The target is co-chaperonin GroES: MKIRPLHDRVLVKRQEVESKSAGGIVLTGSAAGKSTRGTVTAVGKGRVLDNGDIKPLDVKVGDVVIFNEGYGAKTEKIDNEELLILTESDILAIVE

The starting antibody Fv, with VH and VL each numbered sequentially: VH: QITLKESGPTLVKPTQTLTLTCTVSGFSLTEYLVHWIRQPPGKALEWLGVIAQDGKTYYNAAFMSRLTITKDNSKNQVVLTMNNMDPVDTATYYCARDLDNTGYFDYWGQGTLVTVSS VL: DIQMTQSPSSLSASVGDRVTITCKASQDIFADLAWYQQKPGKAPKLLIYDADIRQTGVPDRFSGSGYGTDFTFTISSLQPEDIATYFCQQRTSKPPTFGQGTKLEIK

Computed backbone of the complex, before any changes:
């Protein structure tokens, strides 16, 4: 299943945070906490300006980004992967 | 035609509980979040909290022991309850719409002044 | 909490003047800054978000710039209806916090 974000929306796969207990056991998911980094999997066409023009997003598919989830980012589960549906405003920085 | 309006008492005695209702029009509470923000006289705005779409609440730590925010999507209402009011809680109380979950506030109510005085 | 410091606290200028107000964050907020206008007795109005994006319907004499900790709000040619208090707001960290405002008057 393929989802195309509209306007300034961006699909992001959250980067998994790996951590270890004192005994060396790998911890994932809720035990490790949630990363604020992710990989962009799809981008919208851009933001519609007052004059009707479209400003393309500065974010590209494959970018690693730092993001802000605000008060709960929307998510969709696609092919057993959870994707975040963010806006351009939610993207704080691109990791270069 | 997007509007928000705060309603409730304008005078509260110390130790009493304040309840304010924000009634919204022109948008759905299922699509947009509404936050509570206050402004003490002559001071900066202070964010109080919000109830998210999944029902999780986010409160300013300075007030969180006294705050409850609830909402009723079908009635277009967001309700603030603040316990144990003190004269320092005298302020204009606003509800404001979140700009697409960004944490910026694109529409505000006109505000209601709540005075806490014996 | 991230502290937002505005300057100046008040400002008097003539119609047609260029007006500049600054806002400084106590830590890096990237571009996560908004500017609001609040006229006496009225609700705040969002003018600028993400440091430099003008909200729909806001005249283009209003602009913002900055990144990181230092931000600037500019009115390119002051109009009589621009009498208001202007304040900034960060949204990078919870709770969102506001500057104390800059009161703008016309000479």
């Amino acid at each position: 299943m393929k989802i195309r974000p509209l306007h300034d929306r961006v699909l992001v796969k959250r980067q998994e945070v790996e951590s270890k207990s004192a005994g060396g056991i790998v911890l994932t998911g809720s035990a490790a906490g949630k990363s604020t980094r992710g990989t962009v999997t799809a981008v919208g066409k851009g933001r519609v300006l007052d004059n009707g023009d479209i400003k393309p997003l500065d974010v590209k598919v494959g970018d690693v980004v730092i993001f802000n989830e605000g008060y709960g980012a929307k998510t969709e589960k696609i092919d057993n992967e959870e994707l975040l549906i963010l806006t351009e405003s939610d993207i704080l920085a691109i990791v270069e | 035609q997007i509007t928000l309006k705060e309603s409730g008492p304008t005078l509260v005695k110390p130790t009493q509980t304040l309840t304010l209702t924000c009634t919204v029009s022109g948008f759905s509470l299922t699509e947009y979040l509404v936050h509570w923000i206050r402004q003490p006289p002559g001071k900066a705005l202070e964010w109080l909290g919000v109830i998210a779409q999944d029902g999780k609440t986010y409160y300013n730590a300075a007030f969180m022991s006294r705050l409850t925010i609830t909402k009723d999507n079908s009635k277009n209402q967001v309700v603030l309850t603040m316990n144990n009011m003190d004269p320092v809680d005298t302020a204009t109380y606003y509800c404001a719409r979140d700009l697409d979950n960004t944490g910026y506030f694109d529409y505000w109510g006109q505000g209601t002044l709540v005075t806490v005085s014996s | 909490d991230i502290q937002m410091t505005q300057s100046p606290s008040s400002l008097s200028a003539s119609v047609g003047d260029r007006v500049t107000i600054t806002c400084k964050a106590s830590q890096d907020i990237f571009a996560d800054l908004a500017w609001y206008q609040q006229k006496p007795g009225k609700a705040p109005k969002l003018l600028i978000y993400d440091a430099d994006i003008r909200q729909t319907g806001v005249p283009d004499r209003f602009s913002g710039s900055g990144y990181g900790t230092d931000f600037t709000f500019t009115i390119s040619s002051l109009q009589p209806e621009d009498i208001a208090t202007y304040f900034c707001q960060q949204r990078t960290s919870k709770p969102p916090t506001f500057g104390q405002g800059t009161k703008l008057e016309i000479k």

Every structure and binding effect described here is computed, and none has been measured.

What does VL Pro96→Ile do, given that this CDR-L3 proline only grazes target Tyr71? It brings a predicted loss. The variant cannot be placed reliably on the target; perhaps the rigid proline matters more for the loop's shape than for direct contact.

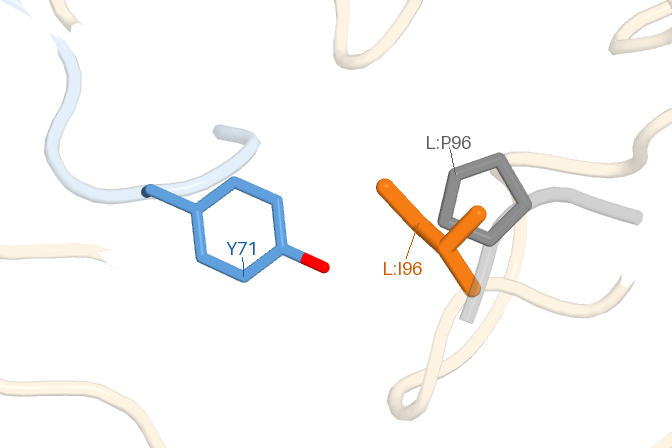
VL Pro96→Ile beside target Tyr71, with the old side chain gray, the new one orange and the target blue. In every panel, a dashed line is a polar contact in that particular model; the text goes by what most predictions agree on, which may be fewer bonds.

Nearby, VL Lys94 hydrogen-bonds to the backbone of target Gly70 and rests against Tyr71, so how does VL Lys94→Glu fare? Predicted affinity is lower, and no dependable binding arrangement emerges. Glutamate is shorter and cannot donate that hydrogen bond, which may explain the loss.

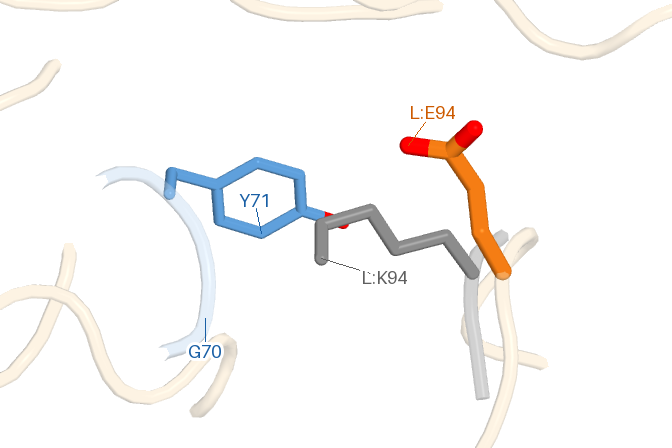
VL Lys94→Glu with target Gly70 and Tyr71.

What if VH Asn101→Leu and VL Phe30→Glu come together, when the asparagine hydrogen-bonds to the target backbone at Tyr71 and Gly72 and the phenylalanine lies against target Leu92? The variant is far less likely to bind, by the model, and its placement is uncertain. Losing either the polar amide or the hydrophobic ring could be costly, and this step cannot separate them.

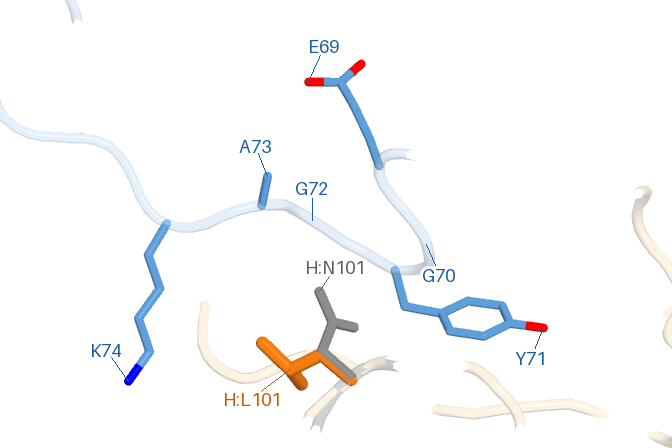
VH Asn101→Leu, overlaid on the earlier design's pose, with target residues Glu69 through Lys74.

Does VL Tyr49→Asn matter, at a framework position that brushes target Arg47 and Ser89? Predicted affinity is about the same, and the tyrosine stays. Asparagine makes no lasting contact, suggesting that the ring's light touches contribute little.

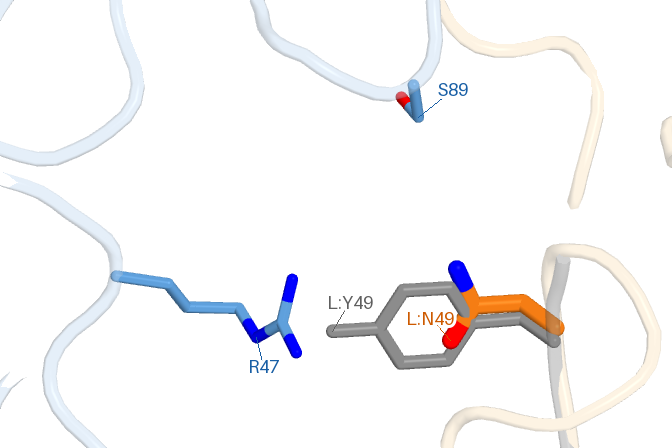
VL Tyr49→Asn with target Arg47 and Ser89.

In CDR-H1, VH His35 packs against target Tyr71; what follows from VH His35→Ile? A large predicted loss follows, with no trustworthy model of the complex. A branched aliphatic side chain probably cannot reproduce the fit of histidine's flat, polar ring.

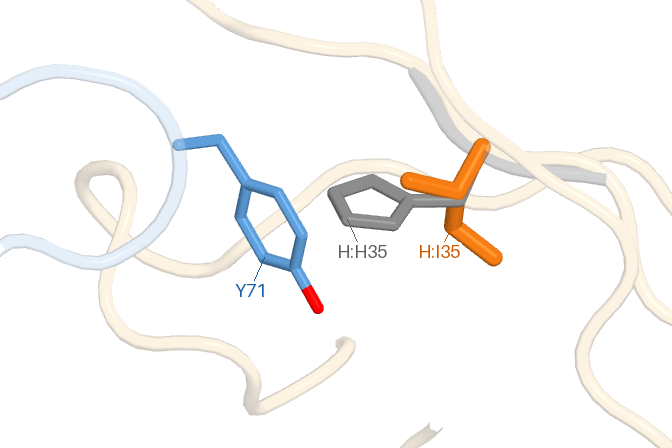
VH His35→Ile, overlaid on the earlier design's pose, with target Tyr71.

How about VL Thr56→Ile in CDR-L2, where threonine hydrogen-bonds to target Asp50? The replacement is computed to be roughly neutral and is not kept. Isoleucine only skims the aspartate, so the bond seems to be worth little, perhaps because water can take its place.

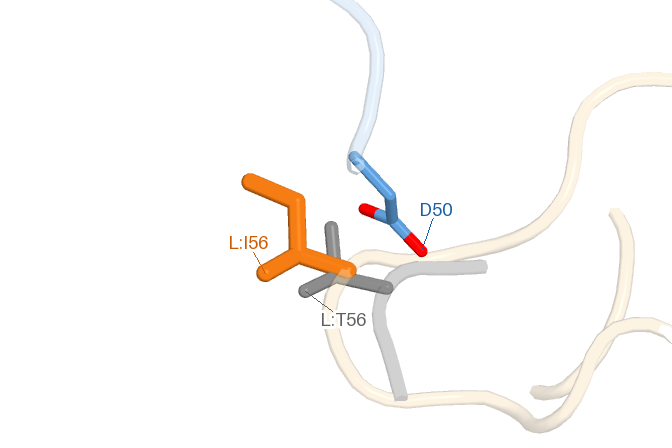
VL Thr56→Ile with target Asp50.

What comes of pairing VH Thr102→Ser, at a slight contact with target Ser89, with VL Lys94→Ala, at the lysine that engages target Gly70 and Tyr71? The result is expected to be a much weaker binder, and its contacts cannot be assigned with confidence. Losing the lysine's reach and hydrogen bond would fit the earlier glutamate result, though the serine may share the blame.

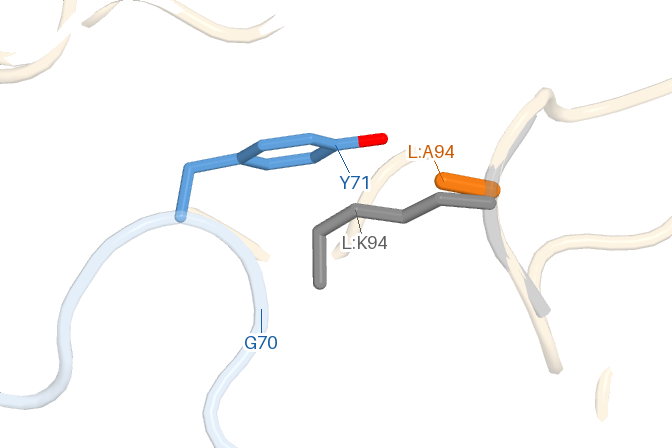
VL Lys94→Ala, overlaid on the earlier design's pose, with target Gly70 and Tyr71.

VH Gly103 in CDR-H3 scarcely meets target Tyr71, so what does VH Gly103→Ala change? Predicted affinity hardly moves, and the starting sequence remains the working design. The added methyl packs against Tyr71, but VH Asn101 loses its hydrogen bond to that residue's backbone, and the two effects may cancel.

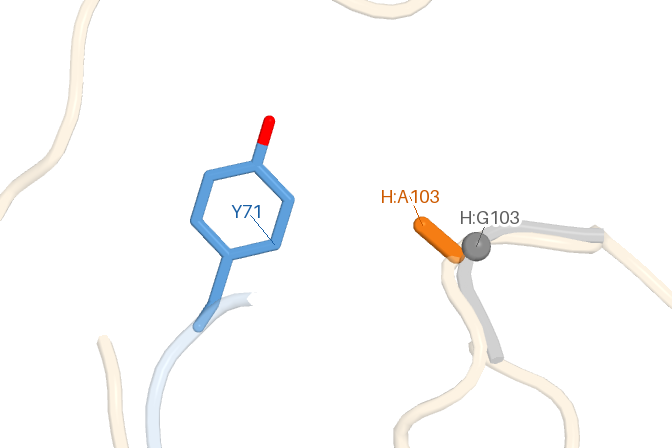
VH Gly103→Ala with target Tyr71.

What happens with VH Thr102→Lys alone, replacing the threonine that lightly touches target Ser89? This step is a predicted gain and becomes the working design. Lysine hydrogen-bonds to target Thr87 and Ser89 and forms a salt bridge with Asp90, so its length and charge appear to suit this polar, acidic patch.

The binder also shifts, which may contribute. The VH Glu31 backbone gains a hydrogen bond to target Lys74, VL Arg54 forms a salt bridge with target Asp50, and VH Asn101 now bonds to the target Tyr71 backbone through its own backbone. VL Arg91 loses its bond to the backbone of target Ser89.

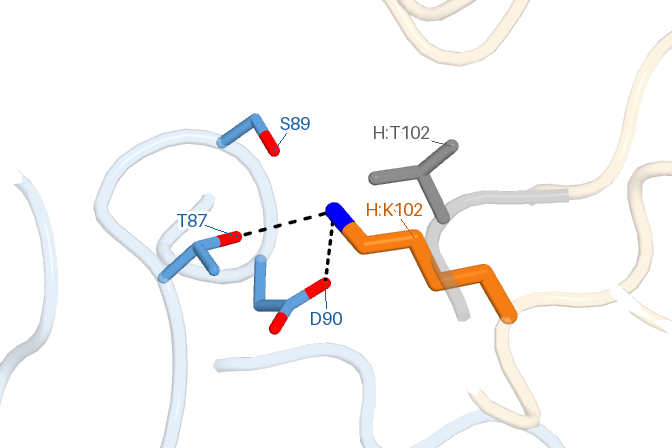
VH Thr102→Lys with target Thr87, Ser89 and Asp90.

With VH Leu33 of CDR-H1 now only grazing target Tyr71, what does VH Leu33→Ile offer? The variant is about as likely to bind, by the model, so leucine stays. Isoleucine sits more snugly against the tyrosine, but the added contact brings no evident benefit.

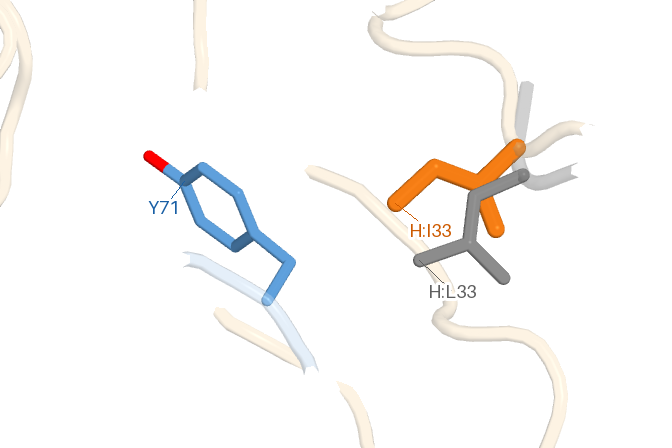
VH Leu33→Ile with target Tyr71.

How does VL Phe30→Leu play out in CDR-L1, where the ring leans on target Leu92? Predicted affinity holds level, and phenylalanine is retained. Leucine packs against the same residue, suggesting that this contact calls for hydrophobic surface and need not be aromatic.

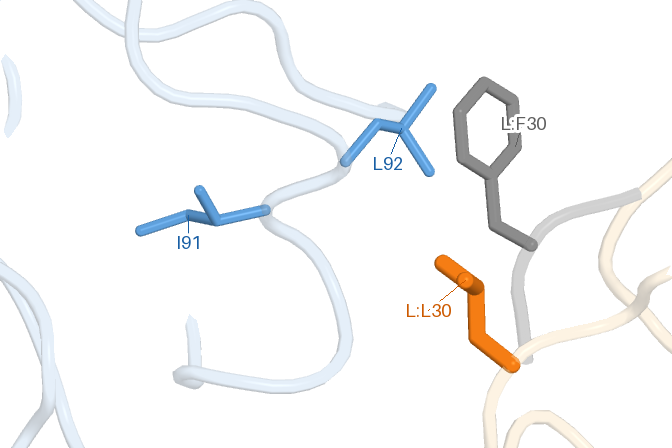
VL Phe30→Leu with target Ile91 and Leu92.

And VL Asp52→Ser, where the CDR-L2 aspartate has only a glancing contact with target Arg47? There is no appreciable predicted change, and the working design keeps aspartate. Serine has no persistent target contact, but there was probably little to lose at this stage.

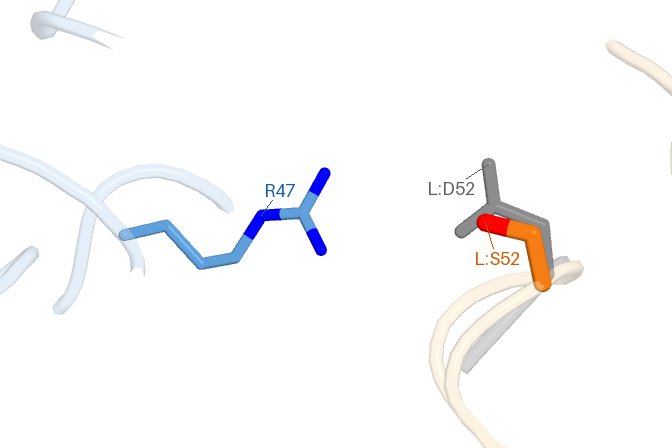
VL Asp52→Ser with target Arg47.

VH Val50 in CDR-H2 presses against target Tyr71; what is the effect of VH Val50→Arg? It is computed to be strongly unfavorable. No reliable bound arrangement is found, plausibly because a long, charged side chain crowds the snug space around the tyrosine.

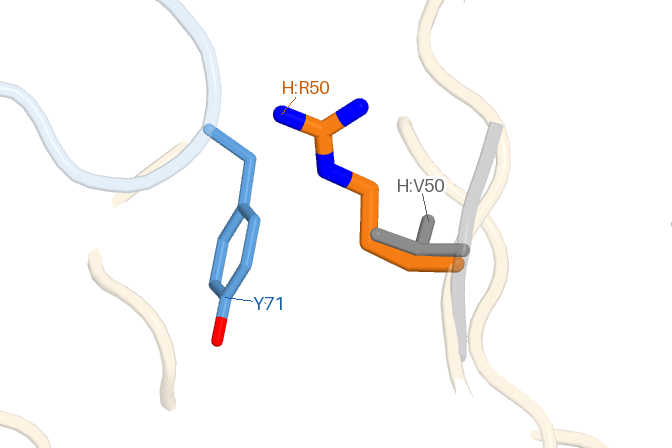
VH Val50→Arg, overlaid on the earlier design's pose, with target Tyr71.

What do VH Ala52→Leu and VL Ile53→Arg do together, when the old residues just reach target Tyr71 and Arg47, respectively? Predicted affinity is higher, and both enter the working design. Leucine packs against Tyr71, while arginine forms a salt bridge with target Asp8 and lies along Arg47 despite their like charges. VL Asp50 loses its hydrogen bond to target Ser89. The new packing and charge pairing presumably outweigh these costs, but neither replacement can be credited alone.

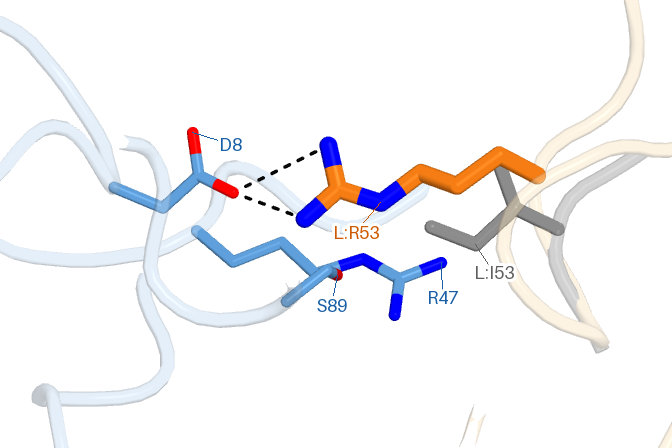
VL Ile53→Arg with target Asp8, Arg47 and Ser89.

VL Asp32 in CDR-L1 hydrogen-bonds to target Asn68, so where does VL Asp32→Leu lead? It yields what is expected to be a stronger binder, and it is carried forward. Leucine packs against target Asn68 and Ser89. VL Arg91 now bonds to Asn68 through its side chain instead of its backbone, and the VL Thr92 backbone gains a bond to the same residue. The likely benefit is added packing while neighbors satisfy the asparagine's polar needs.

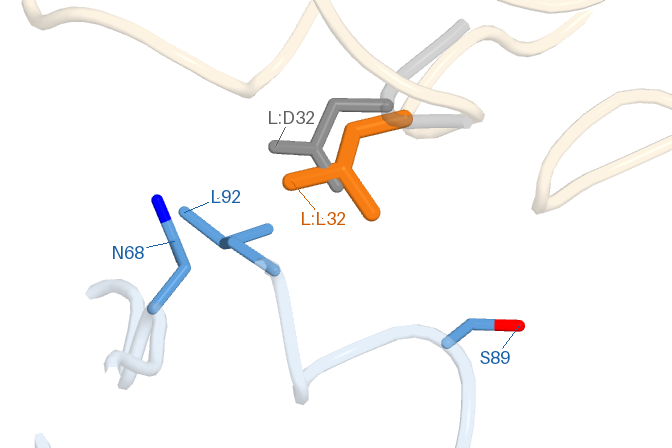
VL Asp32→Leu with target Asn68, Ser89 and Leu92.

What about VL Leu32→Tyr, replacing the leucine now settled against target Asn68 and Ser89? Predicted affinity is far lower, so leucine remains. Tyrosine packs against target Asn68 and Leu92 and hydrogen-bonds to the Ser89 backbone, while VH Lys102 gains a bond to target Thr87. These contacts do not explain the loss, although the larger ring may strain the fit.

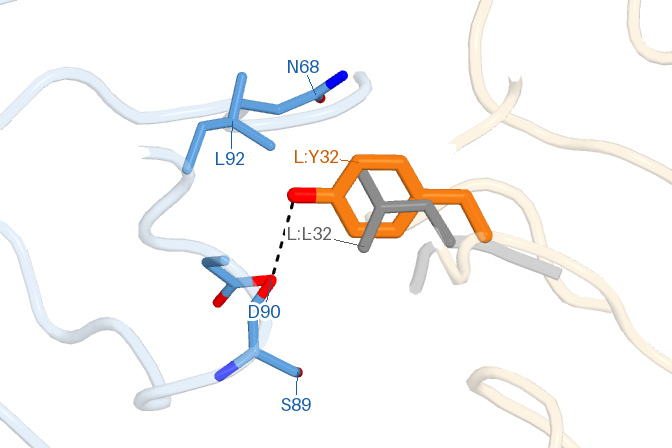
VL Leu32→Tyr with target Asn68, Ser89, Asp90 and Leu92.

The best design overall carries VH Ala52→Leu, VH Thr102→Lys, VL Asp32→Leu and VL Ile53→Arg. Its interface is modelled with confidence, and it is expected to be a far stronger binder than the start.

Its sequence is: VH: QITLKESGPTLVKPTQTLTLTCTVSGFSLTEYLVHWIRQPPGKALEWLGVILQDGKTYYNAAFMSRLTITKDNSKNQVVLTMNNMDPVDTATYYCARDLDNKGYFDYWGQGTLVTVSS VL: DIQMTQSPSSLSASVGDRVTITCKASQDIFALLAWYQQKPGKAPKLLIYDADRRQTGVPDRFSGSGYGTDFTFTISSLQPEDIATYFCQQRTSKPPTFGQGTKLEIK

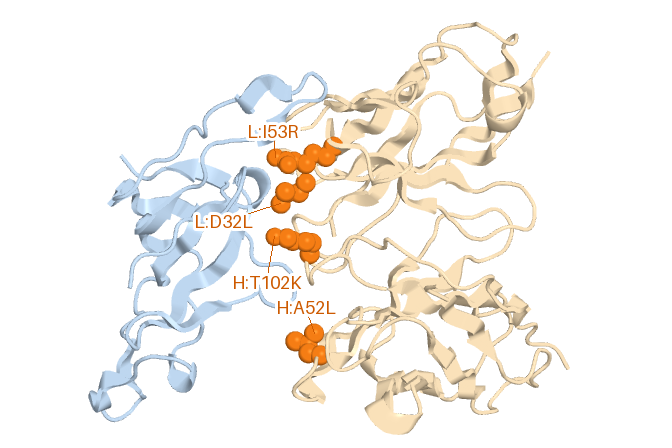
The whole final complex, with the target pale blue, the binder pale orange and side chains that differ from the start as orange spheres.

Against GroES, the predictions favor a close-fitting enclosure for target Tyr71, built from aliphatic and ring side chains at VH Leu33, His35, Trp47, Val50, Leu52 and Tyr58. The target backbone around that tyrosine suits hydrogen-bonding partners, supplied by VH Asn101 and VL Lys94.

They also favor long, positive side chains facing the target's acids: VH Lys102 and VL Arg91 at Asp90, VL Arg53 at Asp8, and VL Arg54 at Asp50. In the best design, VL Asp52 pairs with target Arg47 as well. Target Asn68 suits a medium-sized hydrophobe at VL position 32, with hydrogen bonds from VL Arg91 and Thr92, while target Leu92 accepts phenylalanine or leucine at VL position 30.

The predictions argue against arginine at VH position 50, isoleucine at VH position 35 or VL position 96, tyrosine at VL position 32, and giving up VL Lys94. They also disfavor combining leucine at VH position 101 with glutamate at VL position 30.